Client: One proline stands out on this target. It sits in an exposed loop, between a leucine and an arginine, and the binder already leans on it. The target is a MazF family transcriptional regulator from Halococcus, and the binder is a small helical protein.
Target sequence: MIPSRGTVVTATDPFGETPIRPFVLVSDATTGHPFPDNESVGIVVTTTHRERAIPISPAFAEGGLPRESFVSPWNPVTLKEEMLRDEFGRITTETVDQIADEAARYIQTDV
Starting design: MSALERRLMRIIKAFFPEFKERQLEQARKMLARARTYEELVEAVKKIYRADGIDLDDPEKAEEARELGELAREVLEEER

Predicted structure:
Amino acid sequence: MIPSRGTVVTATDPFGETPIRPFVLVSDATTGHPFPDNESVGIVVTTTHRERAIPISPAFAEGGLPRESFVSPWNPVTLKEEMLRDEFGRITTETVDQIADEAARYIQTDV
Amino acid sequence: MSALERRLMRIIKAFFPEFKERQLEQARKMLARARTYEELVEAVKKIYRADGIDLDDPEKAEEARELGELAREVLEEER
Repeated sequence: MIPSRGTVVTATDPFGETPIRPFVLVSDATTGHPFPDNESVGIVVTTTHRERAIPISPAFAEGGLPRESFVSPWNPVTLKEEMLRDEFGRITTETVDQIADEAARYIQTDV
Repeated sequence: MSALERRLMRIIKAFFPEFKERQLEQARKMLARARTYEELVEAVKKIYRADGIDLDDPEKAEEARELGELAREVLEEER
């Protein structure tokens, strides 16, 4: 079962640098994802406050993470259902939209 | 503070000594849902997974053993 857009999960790290790490899901059927039953686009969560990172700790509508946390919008990753472990809560739609908009800007060109 | 809340705070401070006010309260909420020793151990492991540490990994067996020992000790201290 794939959680809805805005859910904060832990999942297997696709880069292999840690065995597991948190992500914010930014896609589901409501965003037109072609395979919403099996996959979602996740954005990497970190505790490091880098330039351009977006803070998410104050943005939890439900639940939370104990450590102050940020997302790295330049790190979108496809997560498959079998990679998911835990759910920690859900980010407000307003903040998820902000995250997704920033992530898209790293891919598209200004016109 | 209830006796359960005091026990939970001791566990949180033992495993996450750097946590401060807001972090402690969030961790307490996560641990307060546990009703058994096994659920308490799993809740602590869940917090570690958010930090990128998987205590179910065989390479982390010593750390997992220490968690189990402390959780048991804390629960038994109340007799």
What holds the two together before anything is changed?

Consultant: The proline is the target's P66, and the binder's F19, Q23, Q26, M30 and I47 all rest against it. Q26 also hydrogen-bonds to the backbone of the target's G64. Next to the proline, the target's R67 forms salt bridges with the binder's E18 and D51. Further along, the binder's third helix lies by a target strand: K46 and A50 sit against F88, K46 hydrogen-bonds to the backbone of E87, and R49 pairs with D86. The binder's D54 and D56 form salt bridges with the target's R85. All of this, outcomes included, is a structure prediction model's opinion of the interface; none of it is a laboratory measurement.

Client: Take Q26 on the second helix and R49 on the third. What does Q26E/R49G do?

Consultant: It is predicted to destabilize the complex by a wide margin, so the starting sequence remains the working design. R49 touches the target's I20 and R85 and forms a salt bridge with D86, while Q26 holds the G64 backbone and P66. For the mutant, the model settles on no reliable placement, so there are no new contacts to read. A likely factor is that glycine has no side chain to offer D86, though Q26E changes at the same time and the two can't be separated.

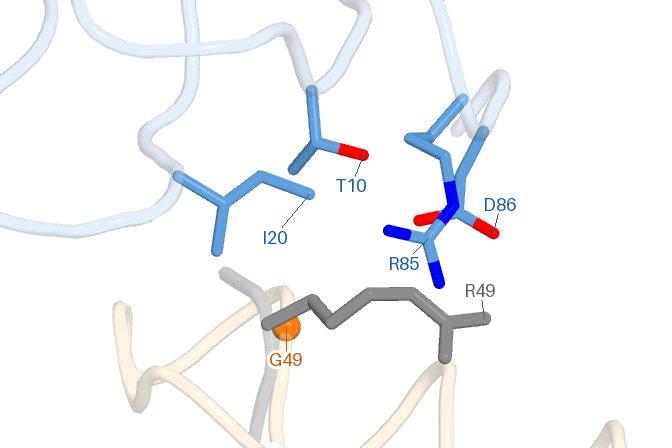
R49G, with the old side chain in gray, the new residue in orange and the target's T10, I20, R85 and D86 in blue, laid onto the earlier design's pose. Only one of the repeated predictions is pictured each time, with dashes for its possible hydrogen bonds; only those that persist from model to model count as bonds in the text.

Client: Now I47, on the third helix, and D54, in the loop after it. How does I47V/D54K fare?

Consultant: The calculation strongly disfavors it, and the working design is unchanged. I47 rests on the target's P66, and valine is only a slightly smaller version of the same greasy side chain. D54 is the more drastic substitution. It forms a salt bridge with the target's R85, and lysine would put a positive charge near another positive charge. That repulsion is a plausible cause, but the mutant's pose is too uncertain to confirm it.

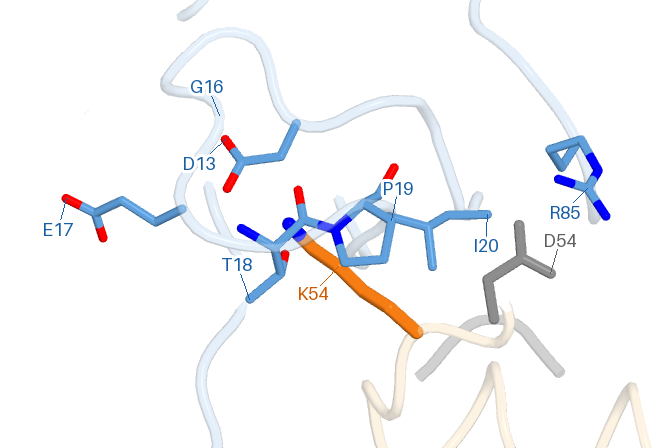
D54K near the target's D13, G16, E17, T18, P19, I20 and R85, laid onto the earlier design's pose.

Client: Back to R49, this time with a neighbor in the loop: R49Y/I53T?

Consultant: This mutant scores far below the working design, which stands. I53 only grazes the target's I20, so threonine has little contact to lose there. R49 has more at stake, namely its salt bridge with the target's D86. Tyrosine is large enough to reach across a surface but carries no positive charge, which may be why it is a poor stand-in. Again the model finds no dependable pose, so this stays an inference.

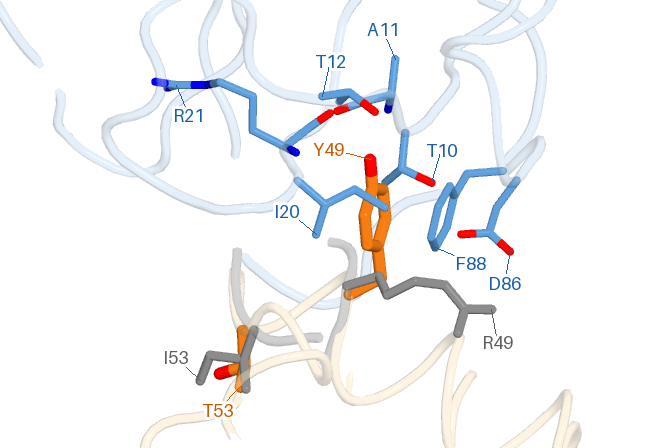
R49Y and I53T near the target's T10, A11, T12, I20, R21, D86 and F88, laid onto the earlier design's pose.

Client: What about residues away from the contact surface? K60Y/L67M/E69R changes one loop position and two on the fourth helix.

Consultant: Binding is predicted to be impaired, plainly but less drastically than in the mutants so far, and none of the three substitutions is kept. Neither the old nor the new side chains hold a steady contact with the target. The losses appear elsewhere: the binder's I47 comes off P66, and D56 loses its salt bridge with R85. The contacts don't explain how changes at a distance cause this.

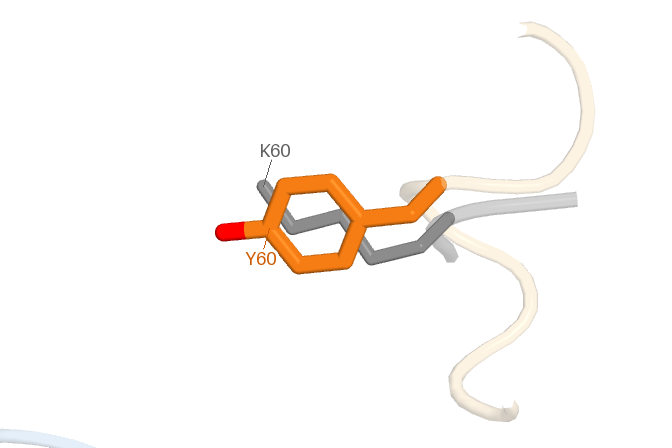
K60Y, with no target residue close enough to be drawn.

Client: Then the middle of the interface: M30I/I47V/D51A?

Consultant: The complex is predicted to be heavily destabilized, and the working design carries on as before. M30, on the second helix, spans the target's P66 and F88; I47 touches P66; D51 lies against R67 and forms a salt bridge with it. Isoleucine and valine keep the first two positions greasy, whereas alanine removes the negative charge facing R67. That lost charge is a reasonable suspect, but with three substitutions and no trustworthy pose it can't be singled out.

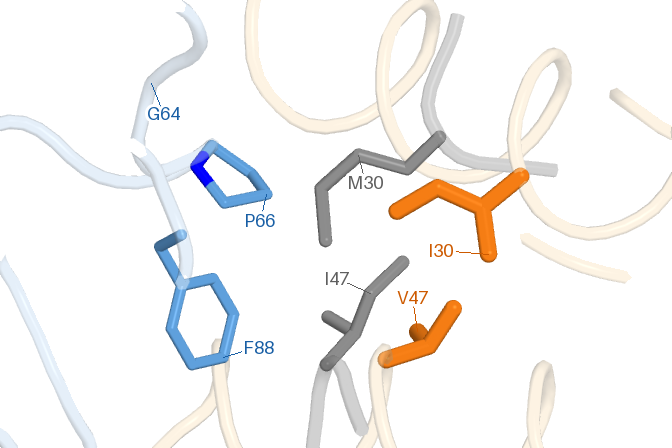
M30I and I47V near the target's G64, P66 and F88, laid onto the earlier design's pose.

Client: Q26E again, now in different company: Q26E/K46R/I53M?

Consultant: Far below the working design once more, so nothing is adopted. Q26 bonds to the G64 backbone, K46 sits against the target's D86 and F88 while bonding to the backbone of E87, and I53 has only a light touch on I20. K46R preserves the positive charge, so loss of charge can't be the problem there. The contacts don't settle which substitution does the harm, because the mutant has no pose firm enough to compare.

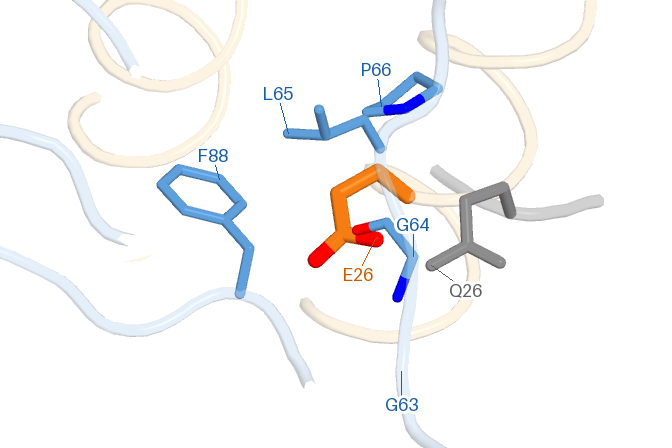
Q26E near the target's G63, G64, L65, P66 and F88, laid onto the earlier design's pose.

Client: And if both M30 and D51 are cut back to alanine, as M30A/D51A?

Consultant: The calculation disfavors this by a large margin, and both original residues stay. M30 loses most of the side chain that covers the target's P66 and F88, and D51 loses its salt bridge with R67. Alanine is too small to fill the first role and has no charge for the second, which probably accounts for the result. How much each one contributes remains open.

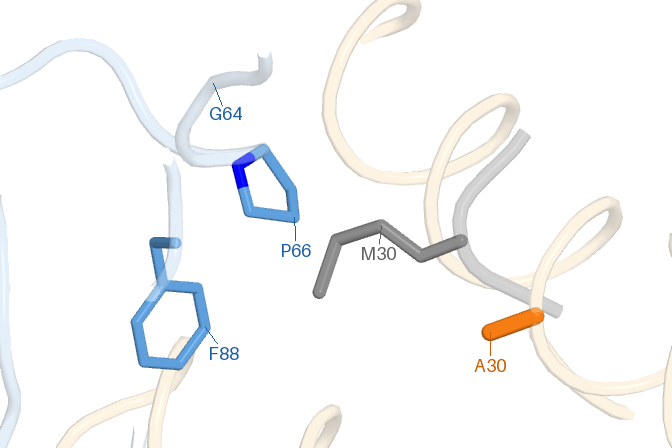
M30A near the target's G64, P66 and F88, laid onto the earlier design's pose.

Client: Suppose the third helix gets bulky aromatic residues instead: K46Y/A50W?

Consultant: Binding is predicted to be severely impaired, and the working design holds. The small A50 sits directly against the target's F88, with K46 beside it reaching D86 and the E87 backbone. Tryptophan is far larger than alanine, so crowding against F88 is a fair guess. K46Y also gives up a positive charge next to D86, and the pair was not split.

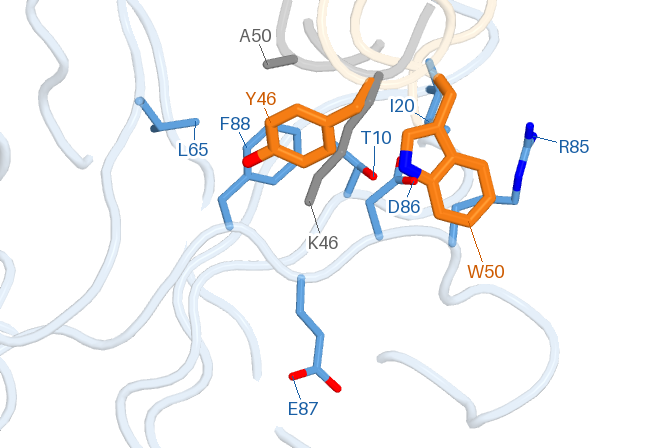
K46Y and A50W near the target's T10, I20, L65, R85, D86, E87 and F88, laid onto the earlier design's pose.

Client: A different mix of sizes, then: F19L/R49W/A50M?

Consultant: This one also scores far below, so none of it is carried forward. F19 covers the target's P66 and R67, R49 pairs with D86, and A50 lies on F88. Tryptophan, like tyrosine and glycine before it, can't supply the positive charge that R49 offers D86. That is the simplest reading, although F19L and A50M may share the blame.

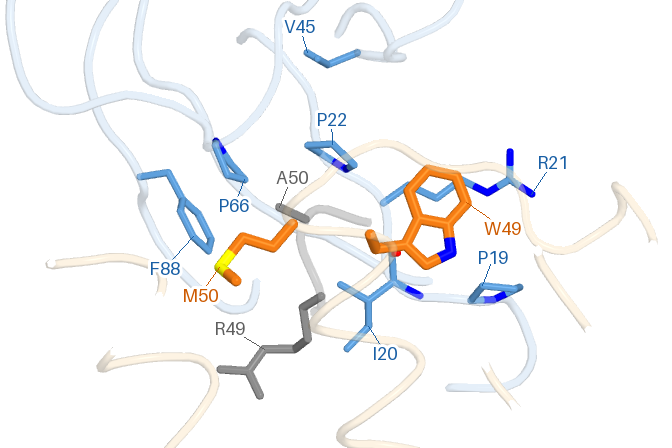
R49W and A50M near the target's P19, I20, R21, P22, V45, P66 and F88.

Client: Position 26 again, with a substitution on the first helix: M9R/Q26V?

Consultant: This mutant is predicted to improve binding, and it becomes the working design with both substitutions in place. Residue 9 has no steady contact with the target before or after. At position 26, valine gives up the hydrogen bond to the G64 backbone, but it rests against the target's G64, L65 and P66, where glutamine met only G64 and P66. A greasy side chain among such neighbors may repay the lost bond. M9R can't be ruled out as a contributor.

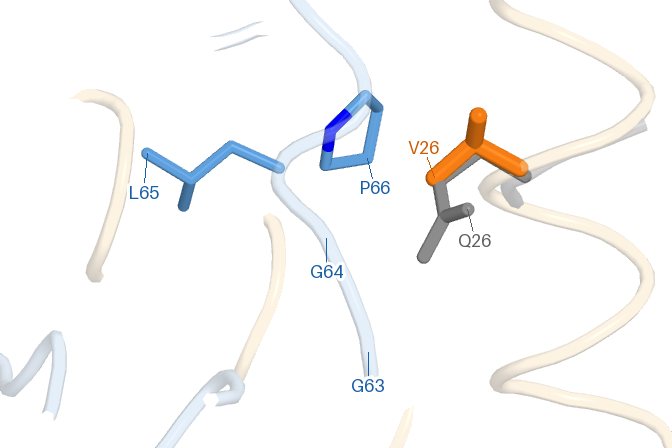
Q26V near the target's G63, G64, L65 and P66.

Client: Starting from that version, what does Q23M/K46R do?

Consultant: It is predicted to destabilize the complex badly, so M9R/Q26V remains the working design. Q23 sits one helical turn before residue 26 and touches the target's P66; K46 keeps its place by D86, E87 and F88. Both substitutions look mild, since methionine is close to glutamine in size and arginine keeps lysine's charge. The contacts offer no clear reason for so large a drop.

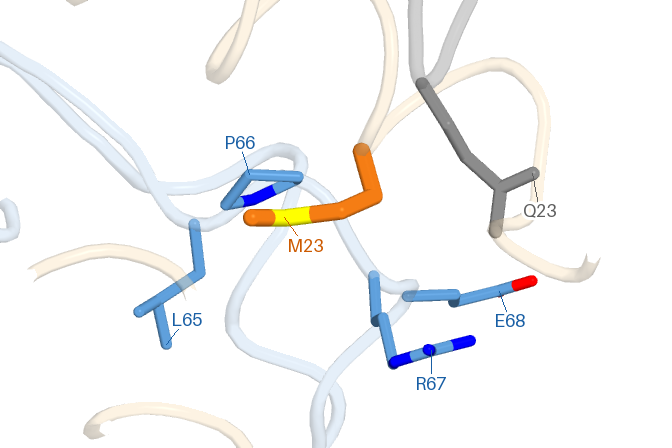
Q23M near the target's L65, P66, R67 and E68, laid onto the earlier design's pose.

Client: And removing charge from the third helix and its loop, with K46V/D54L?

Consultant: The calculation disfavors it strongly, and both charged residues stay. K46 loses its bond to the target's E87 backbone and its positive charge near D86; D54 loses its salt bridge with R85. Valine and leucine can replace neither kind of contact, which likely explains much of the fall. Which loss matters more is unknown.

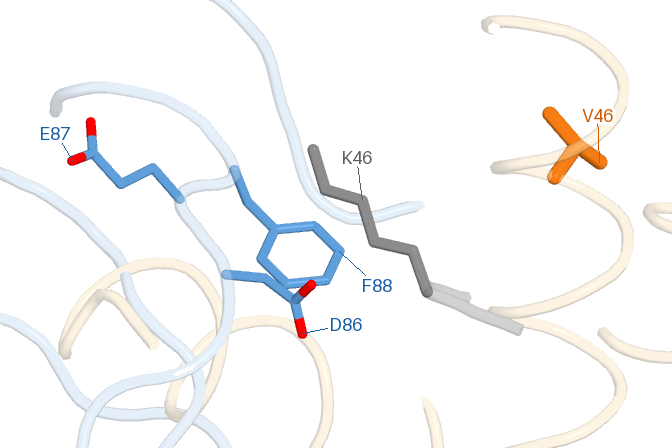
K46V near the target's D86, E87 and F88, laid onto the earlier design's pose.

Client: Next, F16Y/K46R/G52M, which adds two loop positions?

Consultant: Well below the working design, which is kept. F16 just brushes the target's R67, and G52 passes lightly by T18, P19 and I20. Methionine puts a long side chain where glycine has none, so a clash is possible. K46R is present here too, however, and the model gives no firm pose to decide between them.

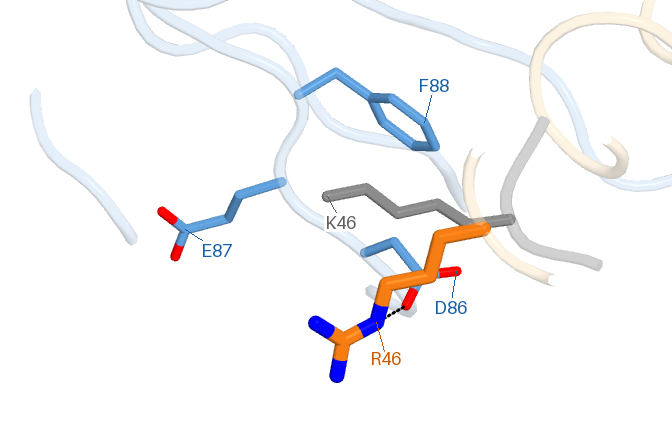
K46R near the target's D86, E87 and F88.

Client: How about E18Q/M30V/K46H?

Consultant: Binding is predicted to suffer greatly, and nothing changes in the working design. E18 has a salt bridge with the target's R67, M30 covers P66 and F88, and K46 holds the E87 backbone. Glutamine resembles glutamate in shape but has no charge for R67, which is one probable cost. The shorter valine and the histidine may add their own.

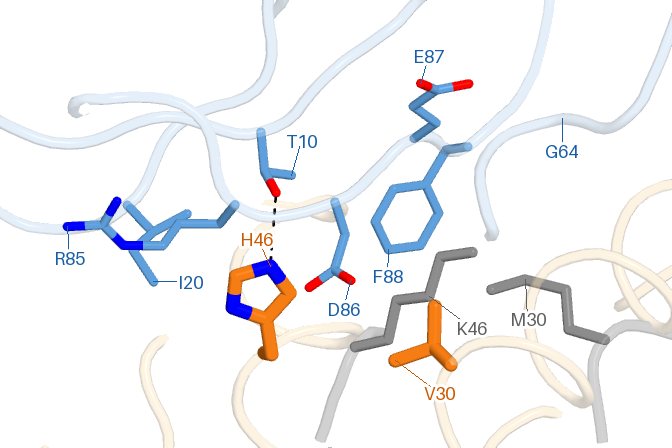
K46H and M30V near the target's T10, I20, G64, R85, D86, E87 and F88.

Client: And E18Y/Q23V/K46I, which replaces three polar residues?

Consultant: The complex is predicted to be much less stable, so all three originals remain. E18 loses the charge that pairs with the target's R67, Q23 is shortened beside P66, and K46 loses both its charge and its bond to the E87 backbone. Giving up two charged side chains at once is the likeliest trouble, though the mutant's pose is too vague to show it.

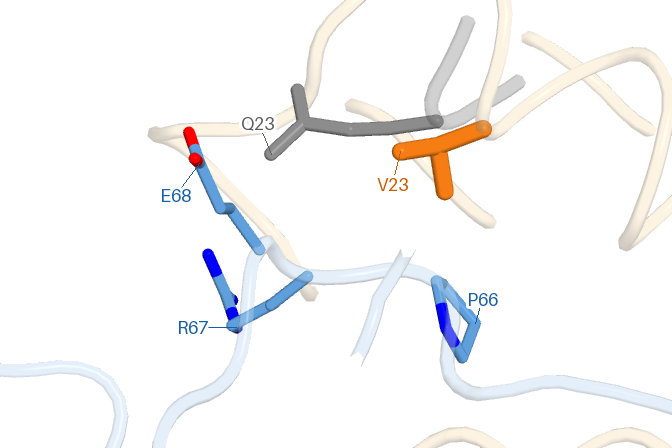
Q23V near the target's P66, R67 and E68, laid onto the earlier design's pose.

Client: Now the charged alternative along the same face: Q23E/V26R/D51E?

Consultant: It scores above the working design and replaces it, with all three substitutions kept. E23 still touches the target's P66 and now also forms a salt bridge with R67 and a hydrogen bond to the E68 backbone. R26 trades valine's contacts with G64 and L65 for hydrogen bonds to the backbone of L65 and P66, while still resting on P66. E51 keeps D51's contact and salt bridge with R67. More negative charge facing R67 plausibly helps, but the three substitutions arrive together.

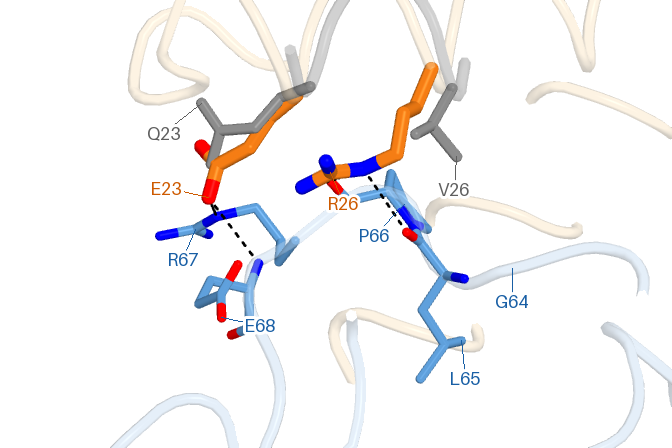
V26R and Q23E near the target's G64, L65, P66, R67 and E68.

Client: Which sequence is the best overall, and how does it compare with the start?

Consultant: That last mutant is the best overall. It carries M9R, Q23E, Q26R and D51E, and is predicted to bind far better than the starting design.
Final design: MSALERRLRRIIKAFFPEFKERELERARKMLARARTYEELVEAVKKIYRAEGIDLDDPEKAEEARELGELAREVLEEER

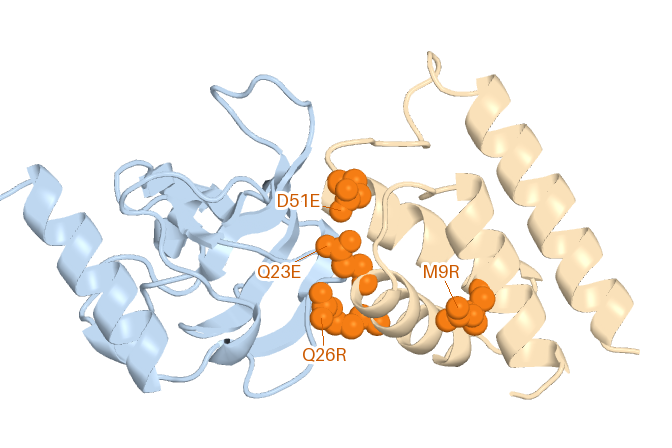
The whole final complex, with the target in pale blue, the binder in pale orange and the side chains that differ from the start as orange spheres.

Client: So what does this target want from a binder?

Consultant: Around the target's P66 and R67, the predictions favor a greasy or long side chain on the proline and negative charge facing the arginine. F19 and M30 supply the greasy cover; every replacement tried there falls well short, always alongside other substitutions. E23 and E51 supply the charge, whereas alanine at 51 appears only in failures. Position 26 accepts valine or arginine in the two mutants that improve, while glutamate there appears only in poor ones.

Along the strand, the predictions favor K46 by D86, E87 and F88. Arginine, tyrosine, valine, histidine and isoleucine all appear there in failing mutants, so positive charge alone doesn't seem to be enough. R49 suits D86, and no uncharged replacement does well. Position 50 seems to want a small residue against F88, since methionine and tryptophan both accompany large losses.

Some points are less certain. E18, I47, D54 and D56 touch the target in the starting design but are not among the final design's confident contacts, so their importance is unclear. E42 sits near D86 with the same negative charge and was never varied. What the predictions advise against is stripping charge opposite R67 or D86, adding bulk against F88, and assuming that positions far from the target are free to change.